Client: The target is the putative N-acetyltransferase YycN from Acidithiobacillus.
Target sequence: MIDPIHKISYVAMPAEYISSFTAALIKHHSTQLRQAMNCSEEMAQLITMQQIQELQKKKHEPSHQYLVAAQWQRDIIGGAWYYAPPKQVAILQWLMIEPAFQGQGHGKRLLAHVIAQSCSAESVGLALHVFIANHKSVSLYEGMGFSDVGKEMYLTW
Starting nanobody, numbered sequentially along its chain: QVQLVETGGGLVQAGGSLRLSCVASGGSSDWTPTGWFRQAPGKERDFVAGIGYFTDNTYYQDSVKGRFTISRDNAKNTVYLQMNSLKPEDTAVYYCKAAKEGPGGNGDFIDVWGRGTLVTVSS

Structure prediction before any mutation:
Amino acid sequence: MIDPIHKISYVAMPAEYISSFTAALIKHHSTQLRQAMNCSEEMAQLITMQQIQELQKKKHEPSHQYLVAAQWQRDIIGGAWYYAPPKQVAILQWLMIEPAFQGQGHGKRLLAHVIAQSCSAESVGLALHVFIANHKSVSLYEGMGFSDVGKEMYLTW
Amino acid sequence: QVQLVETGGGLVQAGGSLRLSCVASGGSSDWTPTGWFRQAPGKERDFVAGIGYFTDNTYYQDSVKGRFTISRDNAKNTVYLQMNSLKPEDTAVYYCKAAKEGPGGNGDFIDVWGRGTLVTVSS
């Protein structure tokens, strides 16, 4: 008998969703930066695009970049973008579960999948970024064994 | 403060149809209705149908597939559930759910629920 939780599988992100998944990353990150820095939308978008360009430069090194999708009943419901080189700390770049499926543990299971895949790829840990205002995600990550290593601080005018 | 208003519930005979609507109003414009859940007496709240944020897919629980259709009107910030070929086992309180981007990275969202609308399907 298959447990309903085991209806989720993890596959390579289908090409047709990559553009919209990336657009969701840009929109979400830009919104959070605007709120966190109390800056204009234009400034937040500029900073977000600069950060994405830095990640895309690493994407021209295609080794160890992974874009995985969570699939429920043959439908894509979320995904994660991560970098997992051997002998280095892996980096979770982006993770998202469709809002319609949130609150059911799918995000935690997808993150656990990324951790397991990074370990199998012989990475030595996993790092991520989370805005400090996101107390729920911070608590989740701490419960999974993540620890703070520093703060990123801004002064705007 | 955001409010979700469900309409369209009621009493209907088996084989009939109903159309539920859910409008998100008030609060910030960032709230987007994402789907429908239902709760029958003595049971847990179950997923019925949803619309994707980045996929733009429609999603259906197996028991309603082919009978129910979810749609969205972004201009009215409204989501609809067209329920056809209704069965007594579809009797439940139907809840609309909306989401907005949460305070933090990695695709976190904040949810709000409507008060629900009762659908009763008689044999």
């Amino acid at each position: 008998m298959i447990d309903p939780i085991h209806k989720i599988s993890y596959v390579a992100m289908p090409a047709e969703y990559i553009s919209s998944f990336t657009a969701a990353l840009i929109k979400h990150h830009s919104t959070q930066l605007r709120q966190a820095m109390n800056c204009s939308e234009e400034m937040a978008q500029l900073i977000t695009m600069q950060q994405i360009q830095e990640l895309q430069k690493k994407k021209h090194e295609p080794s160890h970049q992974y874009l995985v999708a969570a699939q429920w009943q043959r439908d894509i419901i979320g995904g994660a973008w991560y970098y997992a080189p051997p002998k280095q700390v892996a980096i979770l770049q982006w993770l998202m579960i469709e809002p319609a499926f949130q609150g059911q543990g799918h995000g935690k299971r997808l993150l656990a999948h990324v951790i397991a895949q990074s370990c199998s790829a012989e990475s030595v840990g996993l790092a991520l970024h989370v805005f400090i205002a996101n107390h729920k995600s911070v608590s989740l990550y701490e419960g999974m064994g993540f620890s703070d290593v520093g703060k990123e601080m801004y002064l705007t005018w | 403060q955001v409010q979700l208003v469900e309409t369209g519930g009621g009493l209907v005979q088996a084989g009939g149809s109903l159309r539920l609507s859910c409008v998100a109003s008030g609060g910030s414009s960032d709230w987007t209705p994402t789907g429908w859940f239902r709760q029958a007496p003595g049971k847990e709240r179950d997923f019925v149908a949803g619309i994707g944020y980045f996929t733009d897919n429609t999603y259906y629980q197996d028991s309603v597939k082919g009978r129910f259709t979810i749609s969205r009107d972004n201009a009215k910030n409204t989501v609809y559930l067209q329920m056809n070929s209704l069965k007594p086992e579809d009797t439940a309180v139907y809840y609309c759910k909306a989401a907005k981007e949460g305070p933090g990275g990695n695709g976190d969202f904040i949810d709000v629920w409507g008060r629900g609308t009762l659908v009763t399907v008689s044999s």
Structures and binding outcomes alike are computed estimates, and none has been measured.

Client: The first mutant carries three mutations: asparagine in place of Tyr53 in CDR2, and asparagine in place of Glu101 and valine in place of Gly102 in CDR3. In the parent, Tyr53 packs against the target's Ala24, Met96 and Pro99 and its backbone hydrogen-bonds to Glu98. Glu101 lies against His28, and the backbone of Gly102 bonds to Gln32. What is predicted?

Consultant: The mutant is expected to be a weaker binder, so the parent stays. The model finds no dependable placement for it, which leaves no new contacts to read. One plausible factor is that small, polar asparagine cannot replace tyrosine's packing on Met96 and Pro99, but the three mutations are not separated.

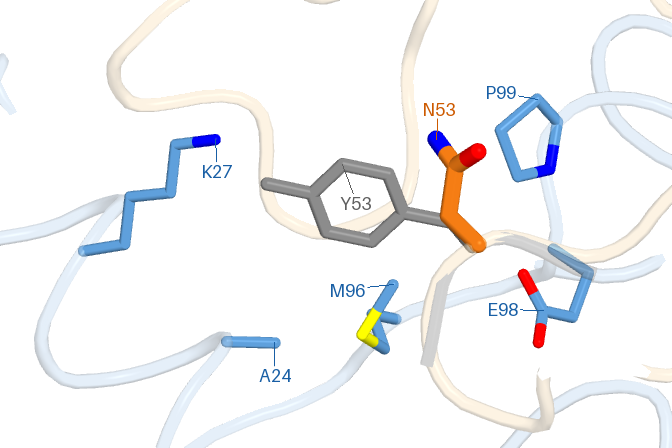
Asparagine (orange) in place of the binder's Tyr53 (gray), with the target's Ala24, Lys27, Met96, Glu98 and Pro99 in blue. Dashes in these pictures mark polar contacts in a single prediction; only those that persist from model to model count as bonds in the text.

Client: Next, serine replaces Thr55 and leucine replaces Tyr59, both in CDR2, while glutamine replaces Phe109 in CDR3. Thr55 packs on the target's Tyr17 and Ile76 and hydrogen-bonds to Glu98. Tyr59 packs on Asp75, Ile77 and Phe101, and its side chain bonds to the backbone of Ile76. Phe109 covers Met96, Pro99 and Gln102.

Consultant: Predicted binding is strongly reduced, and the parent is kept. Again the computed complex is too uncertain to show where the new side chains go. Leucine has neither tyrosine's ring nor its hydroxyl, so losses at position 59 may contribute, though all three positions change at once.

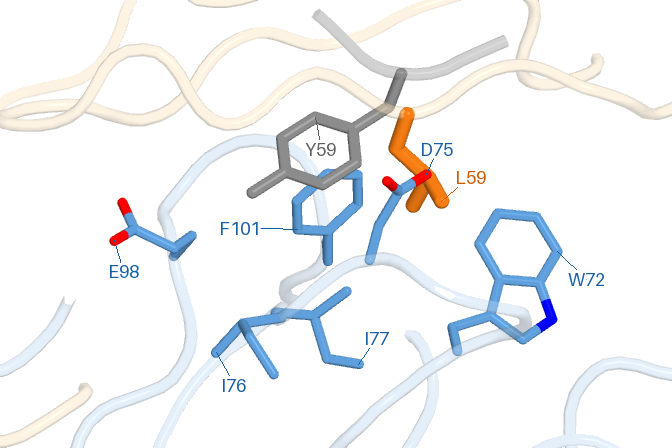
Leucine in place of the binder's Tyr59, near the target's Trp72, Asp75, Ile76, Ile77, Glu98 and Phe101.

Client: What about tyrosine in place of Phe54 in CDR2, with aspartate for Glu101, proline for Gly105 and histidine for Gly107 in CDR3? Phe54 packs on the target's Ser20, Phe21, Gly78, Met96 and Glu98, with backbone bonds to Ser20 and Glu98. Glu101 rests on His28, Gly105 makes only slight contact, and the backbone of Gly107 bonds to Gln102.

Consultant: Predicted binding is essentially unchanged, and the parent carries on. Tyr54 keeps contact with Ala24 and Met96 but loses both backbone bonds. Elsewhere, Asp101 hydrogen-bonds to His28, Pro105 packs on Trp94 and His107 on Leu140. The gains and losses may roughly cancel.

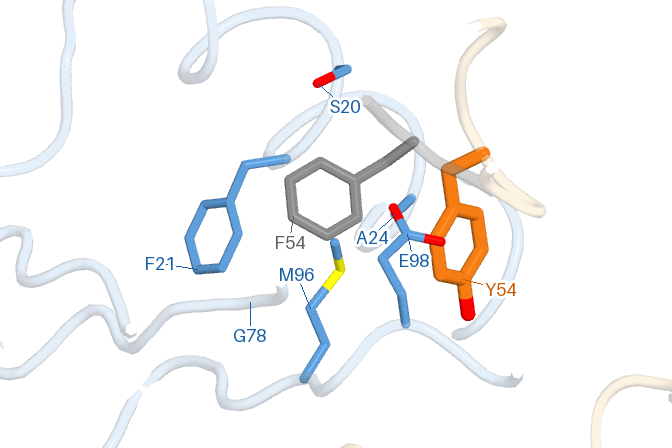
Tyrosine in place of the binder's Phe54, with the target's Ser20, Phe21, Ala24, Gly78, Met96 and Glu98.

Client: Now two CDR2 mutations: aspartate in place of Gly52, which sits lightly against the target's Glu98, and phenylalanine in place of Tyr59, with its packing on Asp75, Ile77 and Phe101 and its side-chain bond to the backbone of Ile76.

Consultant: This one is expected to be a much weaker binder, and the parent remains. No trustworthy interface emerges. Phenylalanine keeps the ring but cannot make the hydroxyl's hydrogen bond, and Asp52 brings a negative charge towards Glu98. Either could hurt; the pair does not say which.

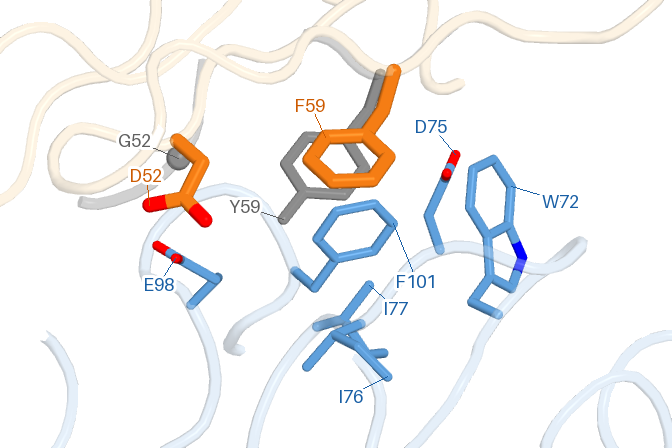
Phenylalanine in place of the binder's Tyr59 and aspartate in place of Gly52, laid onto the earlier pose beside the target's Trp72, Asp75, Ile76, Ile77, Glu98 and Phe101.

Client: Another CDR2 pair: leucine in place of Tyr53, the residue on Ala24, Met96 and Pro99 with a backbone bond to Glu98, and lysine in place of Thr58, which has no steady contact with the target.

Consultant: Predicted binding is greatly improved, so both mutations pass into a new parent. Leu53 keeps the backbone bond to Glu98 and packs on Pro99, while Lys58 still finds no lasting partner. Nearby, Thr55 now also meets Phe21, and Lys97 meets Ala100. Leucine actually touches less than tyrosine did, so the contacts at position 53 alone do not explain the size of the gain.

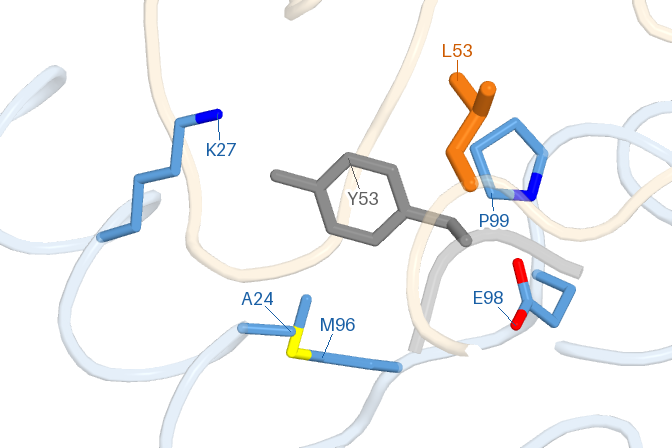
Leucine in place of the binder's Tyr53, with the target's Ala24, Lys27, Met96, Glu98 and Pro99.

Client: On that parent, isoleucine replaces Phe54 in CDR2, and serine replaces Gly105 and aspartate replaces Asn106 in CDR3. Phe54 now packs on the target's Phe21, Ala24, Met96, Glu98 and Pro99, with a backbone bond to Glu98. The backbone of Gly105 bonds to His28, and Asn106 packs on Leu25.

Consultant: The mutant is expected to be a stronger binder and becomes the parent with all three mutations. Ile54 keeps the Glu98 bond and packs on Ser20, Phe21 and Ala24. Asp106 hydrogen-bonds to Tyr141, whereas Ser105 has no steady contact. A compact, greasy side chain may suit the surface around Phe21 and Ala24, but its share of the gain is not isolated.

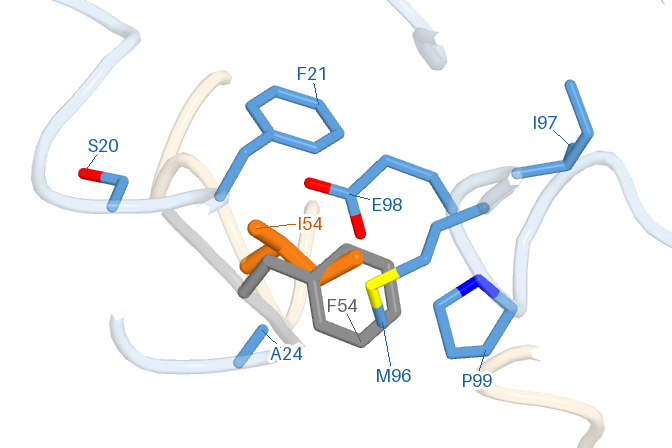
Isoleucine in place of the binder's Phe54, among the target's Ser20, Phe21, Ala24, Met96, Ile97, Glu98 and Pro99.

Client: Then leucine in place of Ile54, which holds Ser20, Phe21, Ala24 and Glu98, together with methionine in place of Tyr59, which holds Asp75, Ile76, Ile77 and Phe101.

Consultant: Predicted binding drops sharply, and the parent is retained. The model no longer settles on one interface. Leucine is close to isoleucine in size and greasiness, so the loss of tyrosine's ring and hydroxyl at position 59 looks the likelier cause, though this remains an inference.

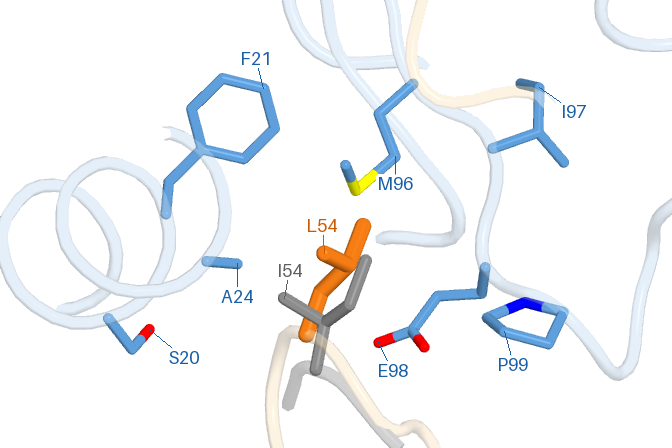
Leucine in place of the binder's Ile54, with the target's Ser20, Phe21, Ala24, Met96, Ile97, Glu98 and Pro99.

Client: Four mutations follow: leucine for Thr34 in CDR1, tyrosine for Leu53 and phenylalanine for Ile54 in CDR2, and alanine for Glu101 in CDR3. Thr34 packs on the target's Ala100, Leu53 on Pro99, and Ile54 on Ser20, Phe21, Ala24 and Glu98. Glu101 forms a salt bridge with Lys27.

Consultant: It is expected to be a far weaker binder, so the parent holds its place. The new residues do make contacts: Leu34 and Tyr53 reach Pro99, and Phe54 spreads over Phe21, Ile76 and Met96. The whole binder shifts, however, and framework Phe47 lets go of Trp72 and Phe101. Alanine has no charge with which to keep the salt bridge to Lys27, which may be part of the cost.

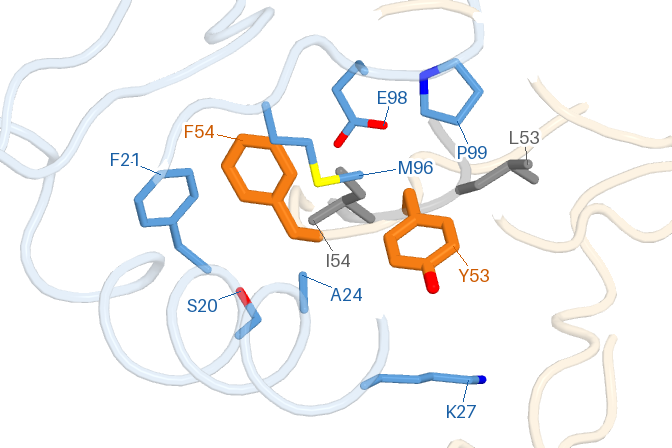
Phenylalanine in place of the binder's Ile54 and tyrosine in place of Leu53, with the target's Ser20, Phe21, Ala24, Lys27, Met96, Glu98 and Pro99.

Client: Next, leucine replaces Thr34 in CDR1, and serine replaces Ala99, Phe109 and Asp111 in CDR3. Thr34 packs on the target's Ala100 and Phe109 on Pro99 and Gln102; Ala99 and Asp111 make only marginal contact.

Consultant: Predicted binding is improved, and all four mutations are carried forward. Leu34 and Ser99 touch the target only lightly, and Ser111 not steadily at all. Ser109 gives up the ring's packing, but its backbone bonds to Lys136. Tyr59 also gains Trp72, and Lys97 adds a bond to the backbone of Ala100. The contacts do not single out which mutation helps.

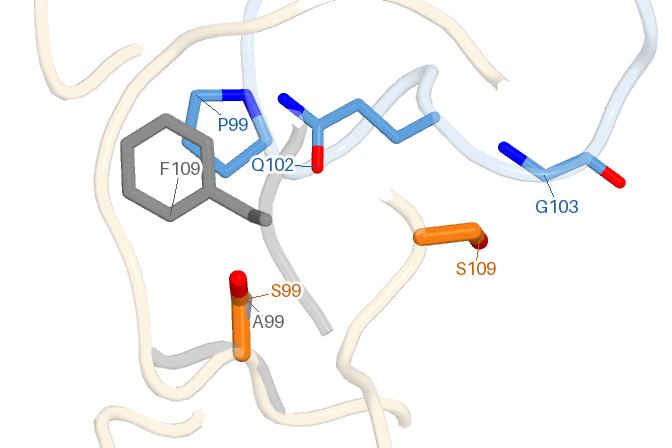
Serine in place of the binder's Phe109 and Ala99, the old binder laid onto the new pose, near the target's Pro99, Gln102 and Gly103.

Client: What of tryptophan in place of Asn57 in CDR2, with phenylalanine for Lys97 and serine for both Glu101 and Asp108 in CDR3? Asn57 hydrogen-bonds to the target's Tyr17. The side chain of Lys97 bonds to the backbone of Pro99, Ala100 and Gln102. Glu101 and Asp108 sit at the margins.

Consultant: Predicted binding is greatly reduced, leaving the parent in place. The modelled complex is unreliable, so the new contacts stay unknown. Phenylalanine cannot form lysine's hydrogen bonds, a likely loss, though bulky tryptophan at position 57 may matter as well.

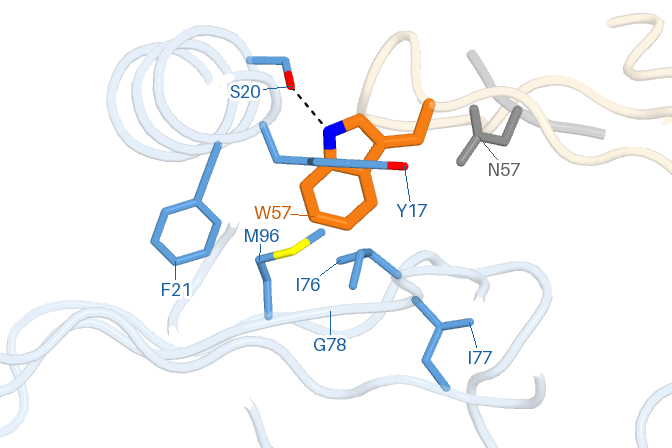
Tryptophan in place of the binder's Asn57, with the target's Tyr17, Ser20, Phe21, Ile76, Ile77, Gly78 and Met96.

Client: Another four: proline for Gly52 in CDR2, and asparagine for Ser99, aspartate for Glu101 and arginine for Asp106 in CDR3. All four old residues touch the target only lightly, Gly52 at Glu98 and Asp106 at Gly107 and Lys108.

Consultant: The mutant is expected to bind far more weakly, and the parent stands. No clear pose comes out. Arginine puts a positive charge near Lys108 where aspartate had a negative one, which may be unfavorable; the other three mutations cannot be ruled out.

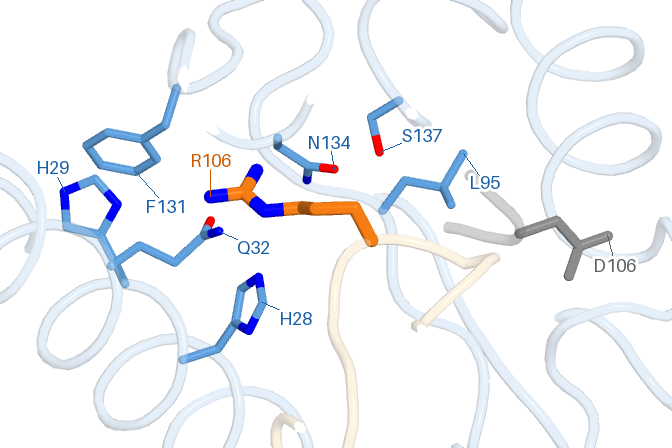
Arginine in place of the binder's Asp106, laid onto the earlier pose near the target's His28, His29, Gln32, Leu95, Phe131, Asn134 and Ser137.

Client: Now arginine for Leu34 in CDR1, and valine for Pro103, serine for Gly104 and glutamine for Ser109 in CDR3. Leu34 lies lightly on the target's Pro99 and Ala100. Pro103 packs on Met96 with a backbone bond to His28, Gly104 brushes several residues around Met96, and the backbone of Ser109 bonds to Lys136.

Consultant: A large drop in predicted binding, so no change of parent. Val103 and Ser104 reproduce the old contacts almost exactly. Gln109 trades the Lys136 bond for packing on Gln102, and Arg34 barely meets Ala100. Suspicion therefore falls on positions 34 and 109, where a charge beside nonpolar residues and a lost hydrogen bond could both cost something.

Client: Three larger side chains in CDR3: methionine for Glu101, tryptophan for Pro103 and isoleucine for Gly104. Glu101 is marginal, Pro103 holds Met96 and His28, and Gly104 only grazes the target.

Consultant: It is expected to be a weaker binder, and the parent is kept. Met101 packs on Pro99 and Ile104 on His28 and Met96, yet Trp103 loses both of proline's contacts. Tryptophan may simply be too large there, so that added greasy surface elsewhere does not compensate.

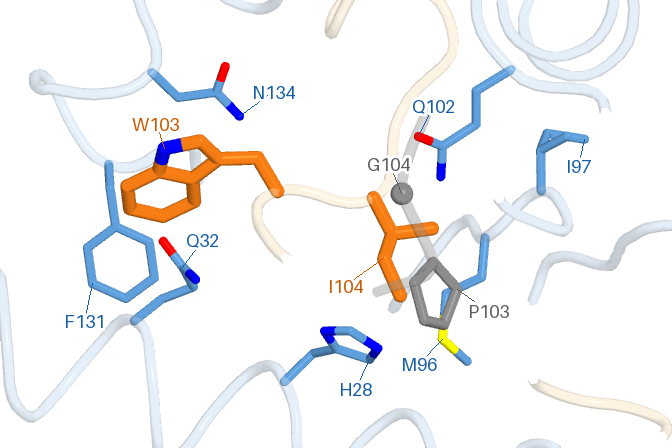
Isoleucine in place of the binder's Gly104 and tryptophan in place of Pro103, with the target's His28, Gln32, Met96, Ile97, Gln102, Phe131 and Asn134.

Client: Next come arginine for Ile54 in CDR2, and tyrosine for Ser99 and asparagine for Gly102 in CDR3. Ile54 packs on the target's Ser20, Phe21, Ala24 and Glu98; Ser99 is marginal; the backbone of Gly102 bonds to Gln102.

Consultant: Predicted binding falls heavily, and the parent survives. The interface cannot be modelled with confidence. Arginine might have been drawn to Glu98, but a long charged chain is a poor match for Phe21 and Ala24, a reasonable if unproven explanation.

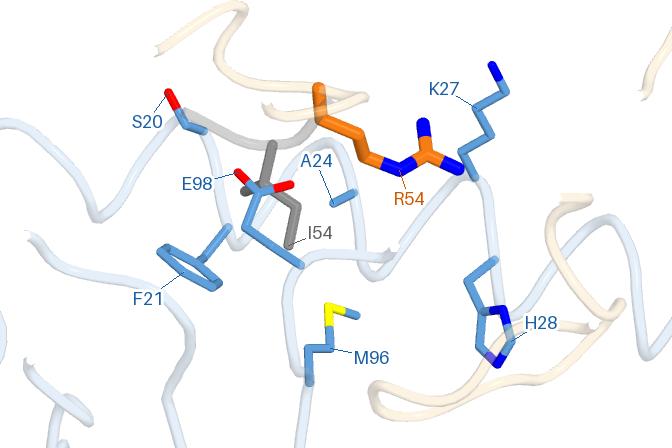
Arginine in place of the binder's Ile54, laid onto the earlier pose near the target's Ser20, Phe21, Ala24, Lys27, His28, Met96 and Glu98.

Client: Asparagine for Tyr59 in CDR2, with alanine for Gly107 and aspartate for Ser109 in CDR3? Tyr59 now spans Trp72, Asp75, Ile76, Ile77 and Phe101. Gly107 has no steady contact, and the backbone of Ser109 bonds to Lys136.

Consultant: This mutant is expected to be a much weaker binder; the parent continues. Asp109 keeps the Lys136 bond and Ala107 packs on Leu140. Asn59 bonds to Asp75 and still touches Phe101, but loses Trp72, Ile76 and Ile77. That lost nonpolar packing is the most visible deficit.

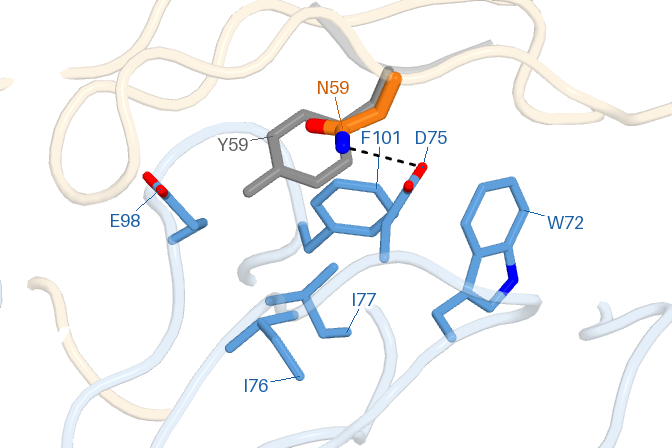
Asparagine in place of the binder's Tyr59, with the target's Trp72, Asp75, Ile76, Ile77, Glu98 and Phe101.

Client: And threonine for Tyr59, combined with serine for Leu34, and glycine for both Ser105 and Ser109? Leu34 and Ser105 touch the target lightly; the other two are as just described.

Consultant: Predicted binding is again far lower, with the parent unchanged. Thr59 bonds to Asp75 and keeps Trp72 and Phe101, but not the two isoleucines. Gly109 loses the steady Lys136 bond, and framework Asp62 lets go of Gln73. Threonine is probably too small to cover what tyrosine covers.

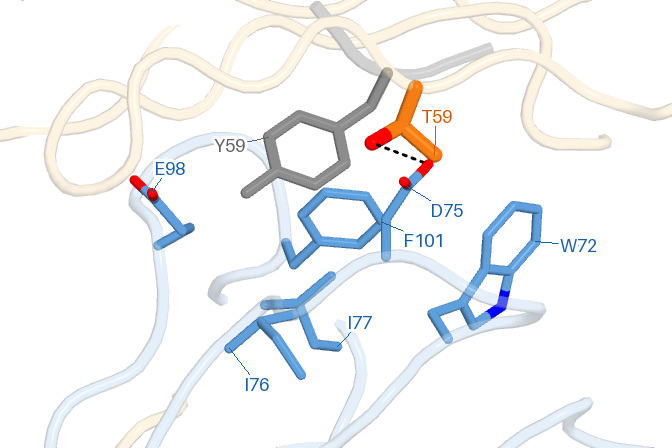
Threonine in place of the binder's Tyr59, with the target's Trp72, Asp75, Ile76, Ile77, Glu98 and Phe101.

Client: Two mutations now: alanine for Leu34 in CDR1 and arginine for Thr55 in CDR2. Leu34 lies lightly on Pro99 and Ala100, while Thr55 packs on Tyr17 and Phe21 and bonds to Glu98 through both backbone and side chain.

Consultant: The mutant is expected to be a far weaker binder, so the parent remains. The model gives no firm pose. Arginine is much larger than threonine and may not fit where Thr55 packs, even with Glu98 close by; the alanine's part is unknown.

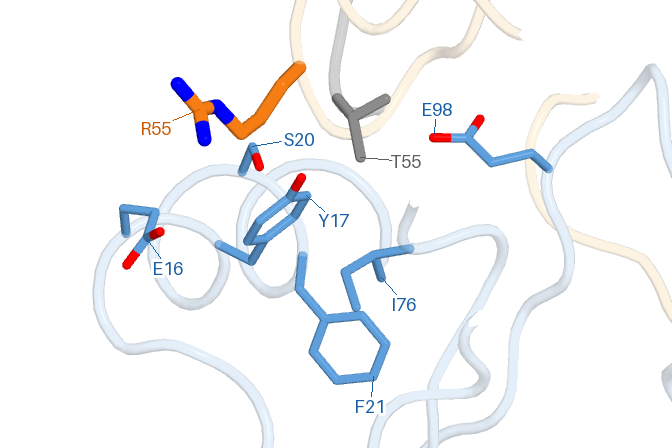
Arginine in place of the binder's Thr55, with the target's Glu16, Tyr17, Ser20, Phe21, Ile76 and Glu98.

Client: Then tyrosine for both Leu53 and Ile54 in CDR2, plus methionine for Asp108 in CDR3. Leu53 holds Pro99 and Glu98, Ile54 holds Ser20, Phe21, Ala24 and Glu98, and Asp108 is marginal at Gln102.

Consultant: Predicted binding is strongly reduced, and the parent stays. Tyr53 repeats leucine's contacts. Tyr54 gains Met96, Pro99 and a bond to His28 but leaves Ser20 and Phe21, while Thr55 loses Tyr17 and Phe21. Two bulky rings side by side may crowd this stretch of CDR2.

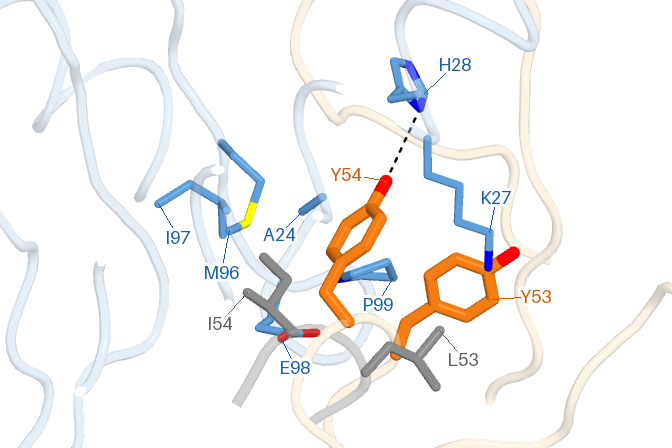
Tyrosine in place of the binder's Ile54 and Leu53, with the target's Ala24, Lys27, His28, Met96, Ile97, Glu98 and Pro99.

Client: Which design ends up on top?

Consultant: The parent that gained Leu34, Ser99, Ser109 and Ser111, on top of Leu53, Ile54, Lys58, Ser105 and Asp106. It is predicted to bind far better than the starting nanobody.
Best design: QVQLVETGGGLVQAGGSLRLSCVASGGSSDWTPLGWFRQAPGKERDFVAGIGLITDNKYYQDSVKGRFTISRDNAKNTVYLQMNSLKPEDTAVYYCKASKEGPGSDGDSISVWGRGTLVTVSS

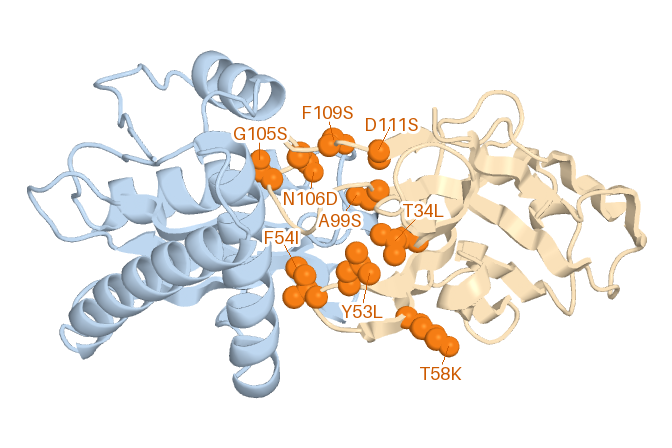
The whole final complex, target pale blue and binder pale orange, with side chains that differ from the start as orange spheres.

Client: What does this target want from a binder?

Consultant: The predictions favor a CDR2 that does most of the work. Position 59 wants tyrosine: its ring covers Trp72, Ile76, Ile77 and Phe101, and its hydroxyl can hydrogen-bond. Leucine, phenylalanine, methionine, asparagine and threonine all appear in much weaker predicted binders, though never alone. Position 54 favors a compact, greasy residue against Phe21 and Ala24. Isoleucine is the best seen; arginine looks unsuitable, and leucine is unresolved. Leucine at 53 belongs to the largest predicted gain, and both mutants that restore tyrosine there fare badly, with other changes present. Threonine at 55 should stay small and able to bond with Glu98.

In CDR3, the predictions favor keeping Lys97 for its bonds to the target's backbone, and Pro103 for His28 and Met96, with tryptophan best avoided there. Serine at 109 looks better than glutamine, aspartate or glycine, but those tests are all mixed. At 34 in CDR1, leucine is favored over arginine, serine or alanine, with the same doubt.

Above all, avoid bulk or charge where a small or greasy residue already fits, and don't count new contacts as proof of gain: several mutants add them and are still predicted to bind worse.